Fitting a helical minibinder to ribosomal protein bL9

How can a small protein grip a surface that mixes oily side chains with negative charges? Leucines favor burial, while glutamates and exposed backbone groups give up water reluctantly unless they find polar partners. This site on large ribosomal subunit protein bL9 presents all of these.

The target: MSGSWQLQAGCNERLQMTMMMLFLRDVPDKARAGEVRRVSRGYARNYLLPKGLAEIATDETLKRLDKVKAAGDAERARETQVVEELAEALDNLTVTIEGRVTPTGRYYGAISGIRIADALGELLEREIDRRITNAVEPIREPGEYEVVLNLSSEIRATVNVIAAIEE

The starting binder: DARLARLERLLRFMERLVAKLFEEYLEAVESGSGEERKILRNLEKHIVVAILIYKRIQRIRREEARREASQ

This is the structural model for those sequences.
Amino acid sequence: MSGSWQLQAGCNERLQMTMMMLFLRDVPDKARAGEVRRVSRGYARNYLLPKGLAEIATDETLKRLDKVKAAGDAERARETQVVEELAEALDNLTVTIEGRVTPTGRYYGAISGIRIADALGELLEREIDRRITNAVEPIREPGEYEVVLNLSSEIRATVNVIAAIEE
Amino acid sequence: DARLARLERLLRFMERLVAKLFEEYLEAVESGSGEERKILRNLEKHIVVAILIYKRIQRIRREEARREASQ
Repeated sequence: MSGSWQLQAGCNERLQMTMMMLFLRDVPDKARAGEVRRVSRGYARNYLLPKGLAEIATDETLKRLDKVKAAGDAERARETQVVEELAEALDNLTVTIEGRVTPTGRYYGAISGIRIADALGELLEREIDRRITNAVEPIREPGEYEVVLNLSSEIRATVNVIAAIEE
Repeated sequence: DARLARLERLLRFMERLVAKLFEEYLEAVESGSGEERKILRNLEKHIVVAILIYKRIQRIRREEARREASQ
């Protein structure tokens, strides 16, 4: 009994500080296009609305929800196709990256995921989002490494990196 | 030119890799392992990459030849 009225009071406070927004575009880590989410008033006013990423969820906007979802689904399908094509090009691709080593056999500077991404882009003559290597641990010694690239939350590719000695 | 030397080393590496993959393909075909199609796709991918490297080397050499001719 007492818990239900406390929940109602908490809901009312949240409603004063938040807004229901219909997302018009995918916003990473927040929502997909066509989703209705409750967000802070500041986030909506200062980011989502000015950038055209979402609009206030009203009865009128909810009637158009199917159209917004269809547009979002079509955009995601196109993006997925591009990512799948990149994954096909990258998967099992072998690349060699050279670096100078110290007398102990370690690299002076580790081979970062960013260097791997740049090398792949050079090799394929394509733009590669460096963030696909965010989870890649730097390579500190020469050797052969299997490197997993996160192209999206759902799509992975594995490349073979030959870390070699320069010269 | 250090850029050209790096690309030439990369091309040699890719050529060795292509040769290795070709031998693996022939072995898979002979043994009937069922892996030959996958190996062939990988071989073709690396051949394309080798061609891209070769074309970049030729472009750089043409640019250098033009500069020298204009001197």

The binder meets the site with two helices. We compare each variant with the working design, the best one so far. Both structures and outcomes are computed: every verdict comes from a predicted interface, with no experiment behind it.

Problem. Imagine a binder that differs from the start only by R56W, in helix 2. How would its affinity compare?

Solution. Lower affinity is predicted. The binder's R56 forms a salt bridge with target E125, hydrogen-bonds to the backbone of target E122, and rests against both. With tryptophan, no reliable binding arrangement emerges, plausibly because a rigid, neutral ring cannot replace that flexible, charged arm.

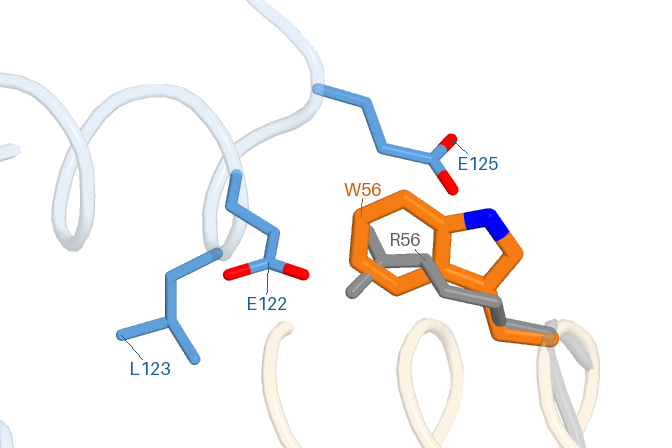
R56W overlaid on the earlier pose near target E122, L123 and E125, with the old side chain gray, the new one orange and target residues blue. In every panel, a dashed line is a polar contact in that particular model; the text counts only contacts that most of the models share.

Problem. Is K45R/I53T, also in helix 2, worth making?

Solution. Probably not; binding is predicted to fall. The binder's K45 hydrogen-bonds to the target backbone at E88 and D91, while its I53 lies against target L123. The variant's placement is uncertain. Arginine may fit the backbone poorly, or threonine may cover too little leucine; the pair cannot tell us which.

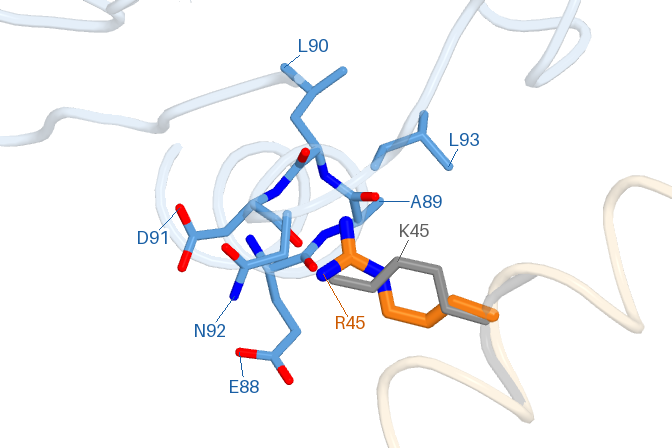
K45R overlaid on the earlier pose, beside target E88 through L93.

Problem. Suppose we introduce L52M/R56Y in the same helix. What happens to binding?

Solution. We expect it to weaken. Originally, binder L52 touches target L124 and binder R56 pairs with target E125. The variant has no dependable docking position. Methionine stays hydrophobic whereas tyrosine removes a charge, making the latter a reasonable suspect, though either could contribute.

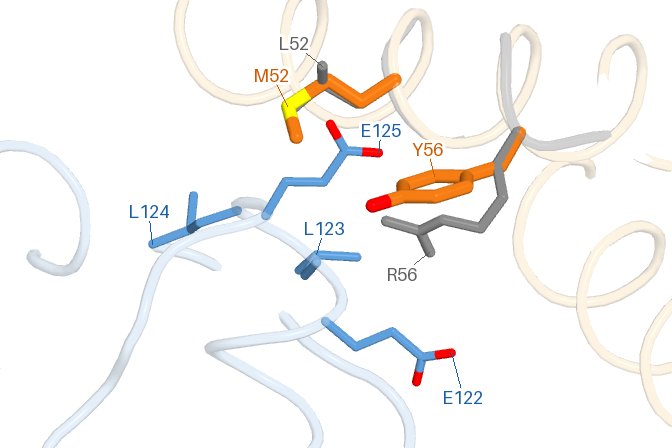
L52M/R56Y overlaid on the earlier pose, beside target E122 through E125.

Problem. Picture helix 2 with R41H/K45L. How does affinity compare?

Solution. It is predicted to be lower. Binder R41 only grazes target E88, but binder K45 donates backbone hydrogen bonds that a leucine side chain cannot make. Both mutations also reduce positive charge near acidic residues. These are inferences, since the variant cannot be placed reliably.

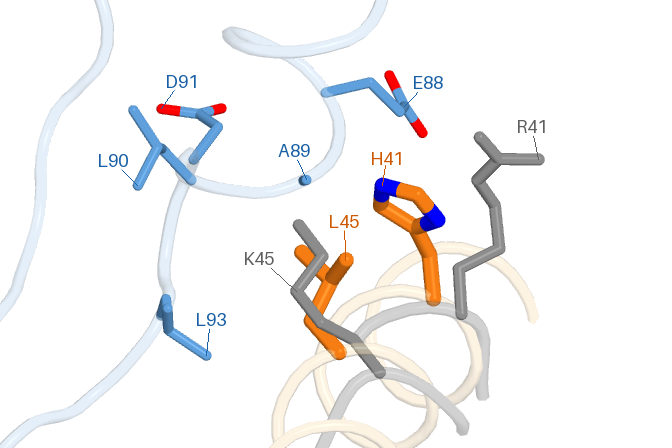
R41H/K45L overlaid on the earlier pose, near target E88, D91 and L93.

Problem. Would M14I/L52Y, one mutation in each helix, pay off?

Solution. Probably not; computed binding drops. Binder M14 and L52 sit against target L123 and L124, respectively. A branched isoleucine or a bulky tyrosine might fit this leucine patch badly, but the modelled complex is too uncertain to say.

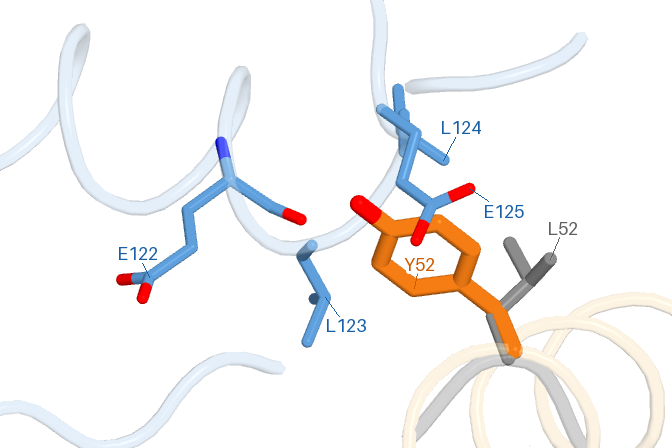
L52Y overlaid on the earlier pose, beside target E122 through E125.

Problem. Suppose helix 1 receives F13G. What happens?

Solution. Predicted binding improves, and this becomes the working design. Binder F13 covers T94, T96 and I162 on the target's strands, whereas glycine merely brushes T96. Meanwhile, binder K45 and H46 gain hydrogen bonds to the backbone of target A89 and N92, respectively. Glycine usually costs helix stability, but removing the ring may let the binder settle more comfortably.

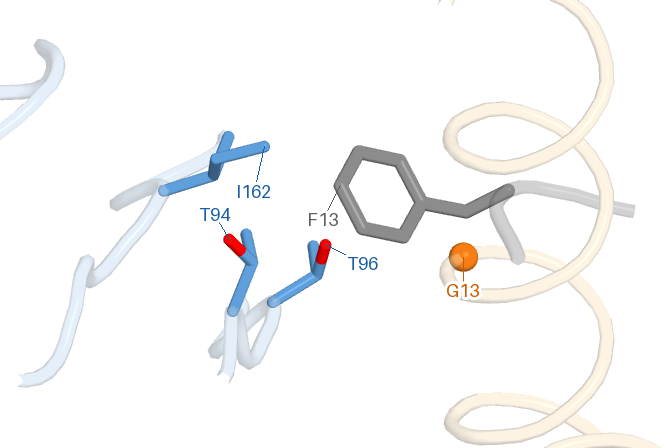
F13G with target T94, T96 and I162.

Problem. Imagine adding L17T/N42I. Where does affinity go?

Solution. It rises in the prediction, and we keep both mutations. On binder helix 1, T17 retains leucine's contact with target T94. On helix 2, I42 rests against target N92, which asparagine hardly reached. Binder L10 also gains contact with target E122, although the newly acquired backbone hydrogen bonds disappear. Better packing may compensate, but neither mutation earns the credit alone.

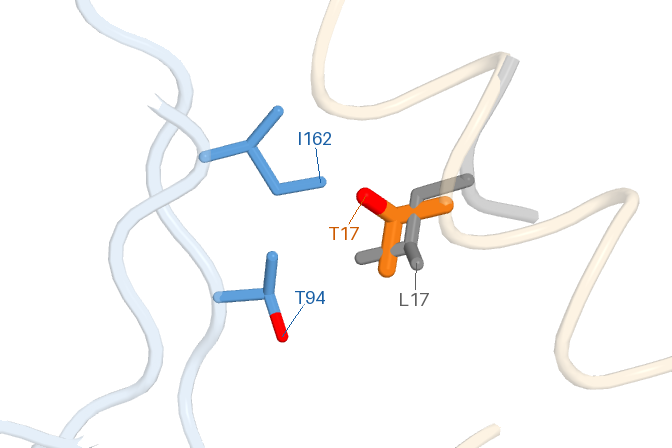
L17T with target T94 and I162.

Problem. Is K20V, in helix 1, worthwhile?

Solution. Probably not; a loss of binding is predicted. Binder K20 makes a salt bridge with target E144. Short, uncharged valine finds no lasting contact, suggesting that the charge pair is useful.

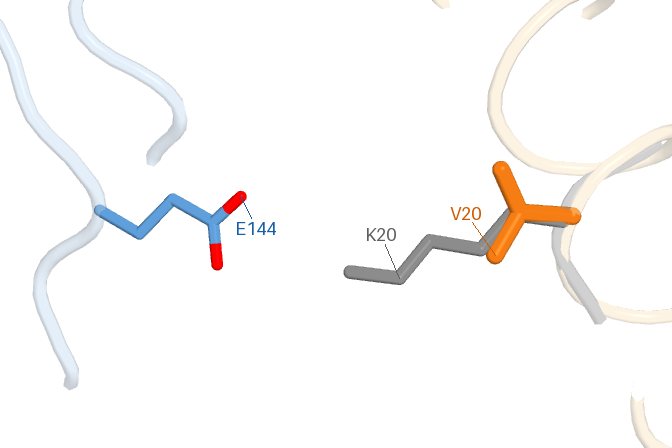
K20V with target E144.

Problem. Suppose H46S/R56N enters helix 2. How does binding respond?

Solution. It is expected to weaken greatly. Binder H46 leans on target L93 and hydrogen-bonds to the backbone of target T94, while binder R56 holds target E122 and E125. No convincing arrangement emerges for the variant. Both replacements are polar but may be too short, and asparagine lacks arginine's charge.

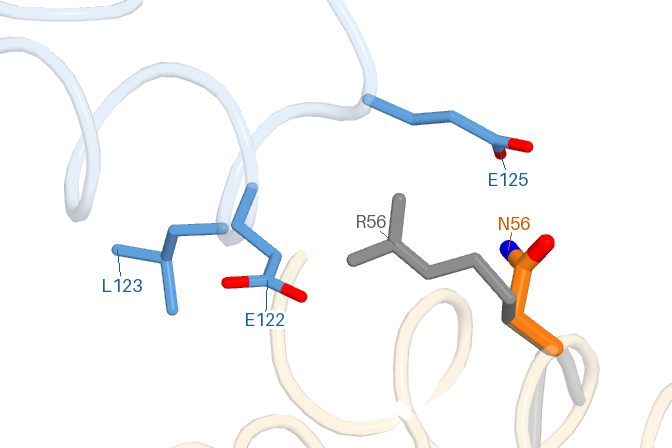
R56N overlaid on the earlier pose, near target E122, L123 and E125.

Problem. Consider the working design with only R56M changed. How does affinity compare?

Solution. Predicted affinity is far lower, and the binder's placement becomes uncertain. Methionine is long and flexible, yet offers neither the salt bridge to target E125 nor the hydrogen bond to target E122. Together with the tryptophan result, this suggests that size cannot substitute for arginine's polar tip.

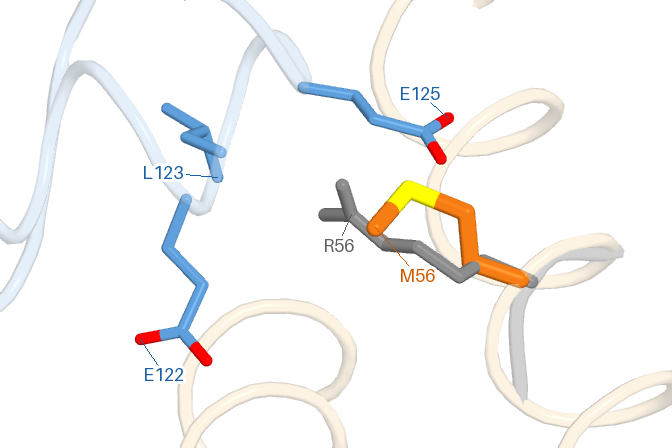
R56M overlaid on the earlier pose, near target E122, L123 and E125.

Problem. Should we make L10A in helix 1?

Solution. Probably not; modelled binding falls steeply. Binder L10 nestles against target E122 and L123, while alanine scarcely reaches L123. Trimming the side chain probably leaves a gap over the hydrophobic patch.

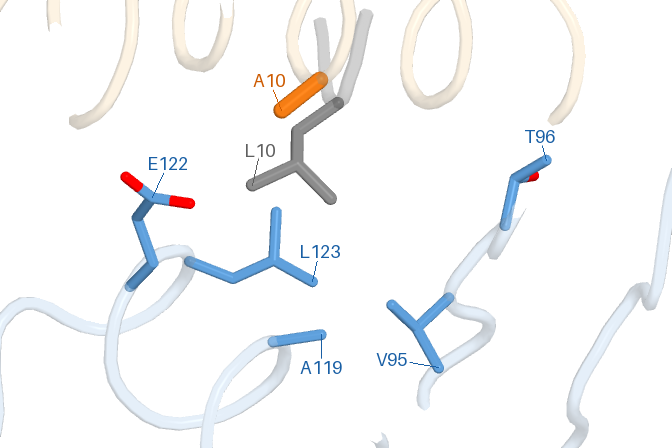
L10A with target V95, T96, A119, E122 and L123.

Problem. Suppose we introduce D1S/I39T, at the binder's N-terminus and in helix 2. What follows?

Solution. Binding is predicted to improve, so both carry forward. Neither position touches the target steadily, before or after, and the contacts leave this gain unexplained.

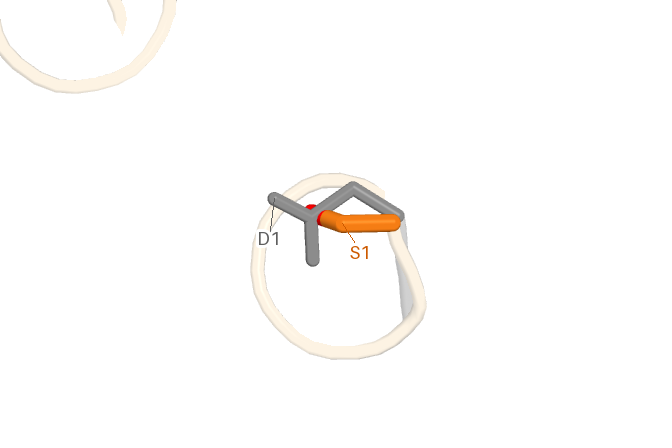
D1S, with no target residue near enough to draw.

Problem. Imagine E23R/I53L on top of that. How does affinity compare?

Solution. Computed affinity is higher, and both join the working design. Binder position 23, in helix 1, has no stable target contact either way. Binder L53 meets target L123 more lightly than isoleucine does, and binder L10 loosens against target E122 and L123. These contacts do not explain the gain, though added positive charge might suit an acidic site.

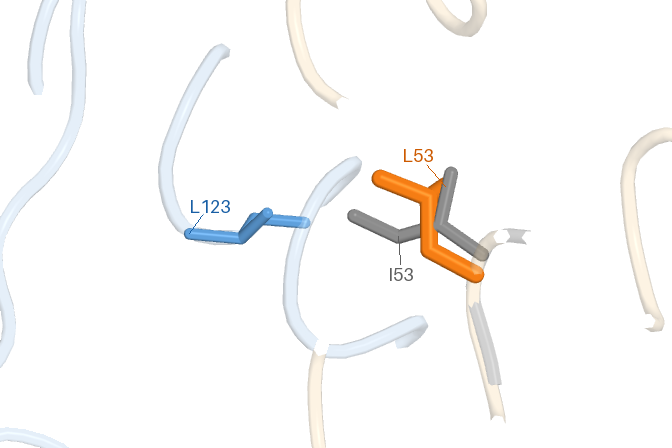
I53L with target L123.

Problem. Is M14F, in helix 1, worth adopting?

Solution. Probably not; a large loss is predicted. Binder M14 contacts target L123, and phenylalanine reaches both it and target L93, which binder K45 now touches too. More contact need not mean better fit: perhaps the rigid ring adapts less well than methionine.

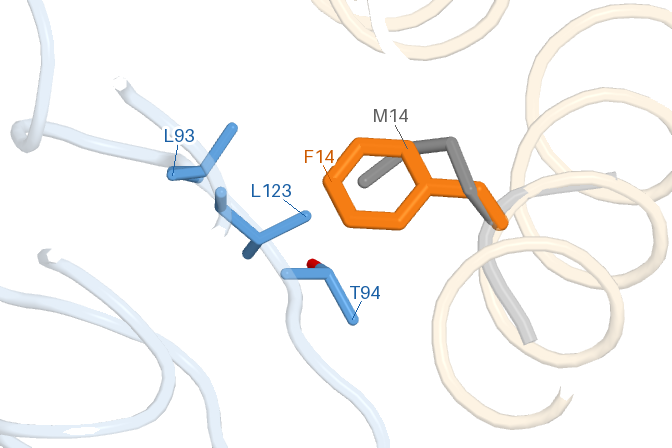
M14F with target L93, T94 and L123.

Problem. Suppose we combine L10Q/R56M. What happens to binding?

Solution. We expect it to weaken sharply. Binder Q10 exchanges leucine's light contacts for a hydrogen bond to the backbone of target T96. Binder M56 still touches target E125 but loses the salt bridge and the backbone hydrogen bonds to target E122 and L123. Gains elsewhere, including a salt bridge from binder R9 to target E98, apparently cannot compensate.

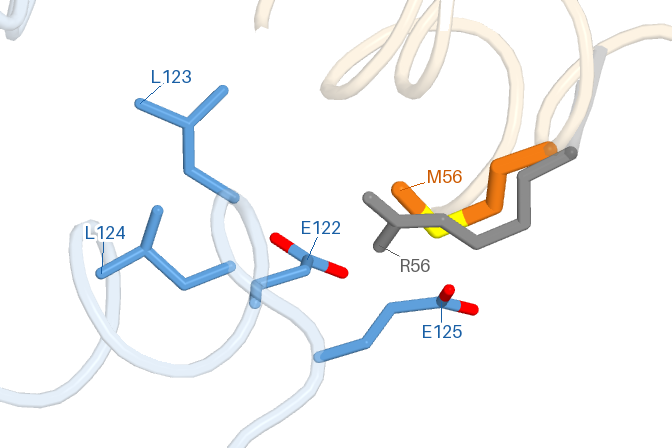
R56M with target E122 through E125.

Problem. Picture R56M/R59E in helix 2. How does affinity compare?

Solution. Lower affinity is predicted, so the working design stands. Both binder arginines form salt bridges with target E125. M56 merely rests against it, while E59 has no steady partner and may be repelled. The contacts do not explain why this loss is milder than that of R56M alone in an earlier design.

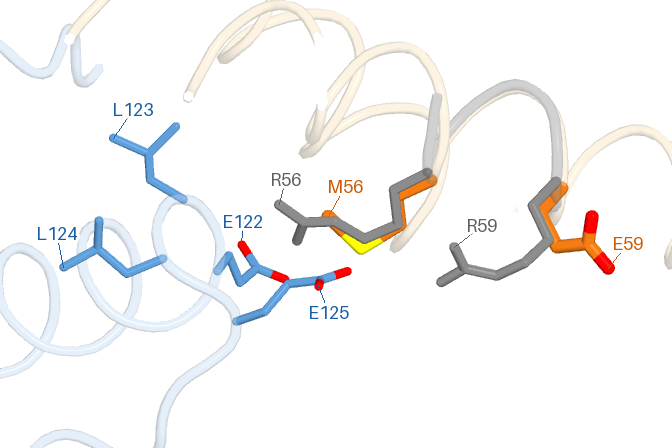
R56M/R59E with target E122 through E125.

The best design carries D1S/F13G/L17T/E23R/I39T/N42I/I53L. Its interface is modelled with confidence, and its predicted binding is far better than the starting binder's.

Its sequence: SARLARLERLLRGMERTVAKLFREYLEAVESGSGEERKTLRILEKHIVVAILLYKRIQRIRREEARREASQ

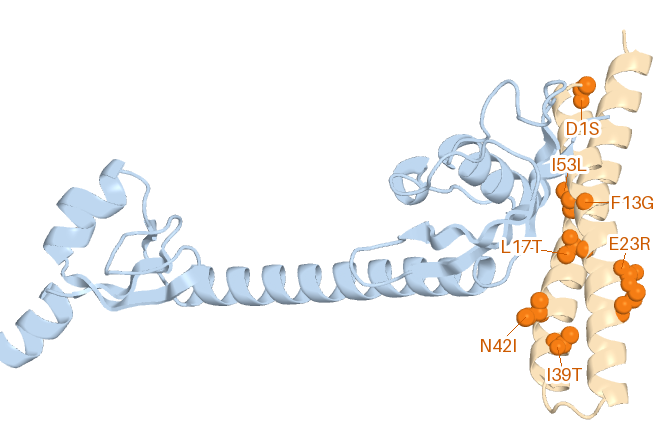
The final complex, with the target pale blue, the binder pale orange and side chains that differ from the start as orange spheres.

What, then, does this target want? The predictions favor long, positive side chains facing its acids. Binder R56 has the strongest support, engaging target E125 and the neighboring backbone, and binder K20 pairs usefully with target E144. Binder R6 and R59 add salt bridges, while its K45 and H46 hydrogen-bond to the target backbone, though none of these four is tested alone.

Around target L123, the predictions favor moderately sized hydrophobic residues, as in binder L10, M14 and V49. They prefer glycine to phenylalanine at binder position 13, and favor binder T17 and I42 together, beside target T94 and N92. They argue against removing the binder's charge at 20 or 56, shrinking 10 to alanine, or placing phenylalanine at 14.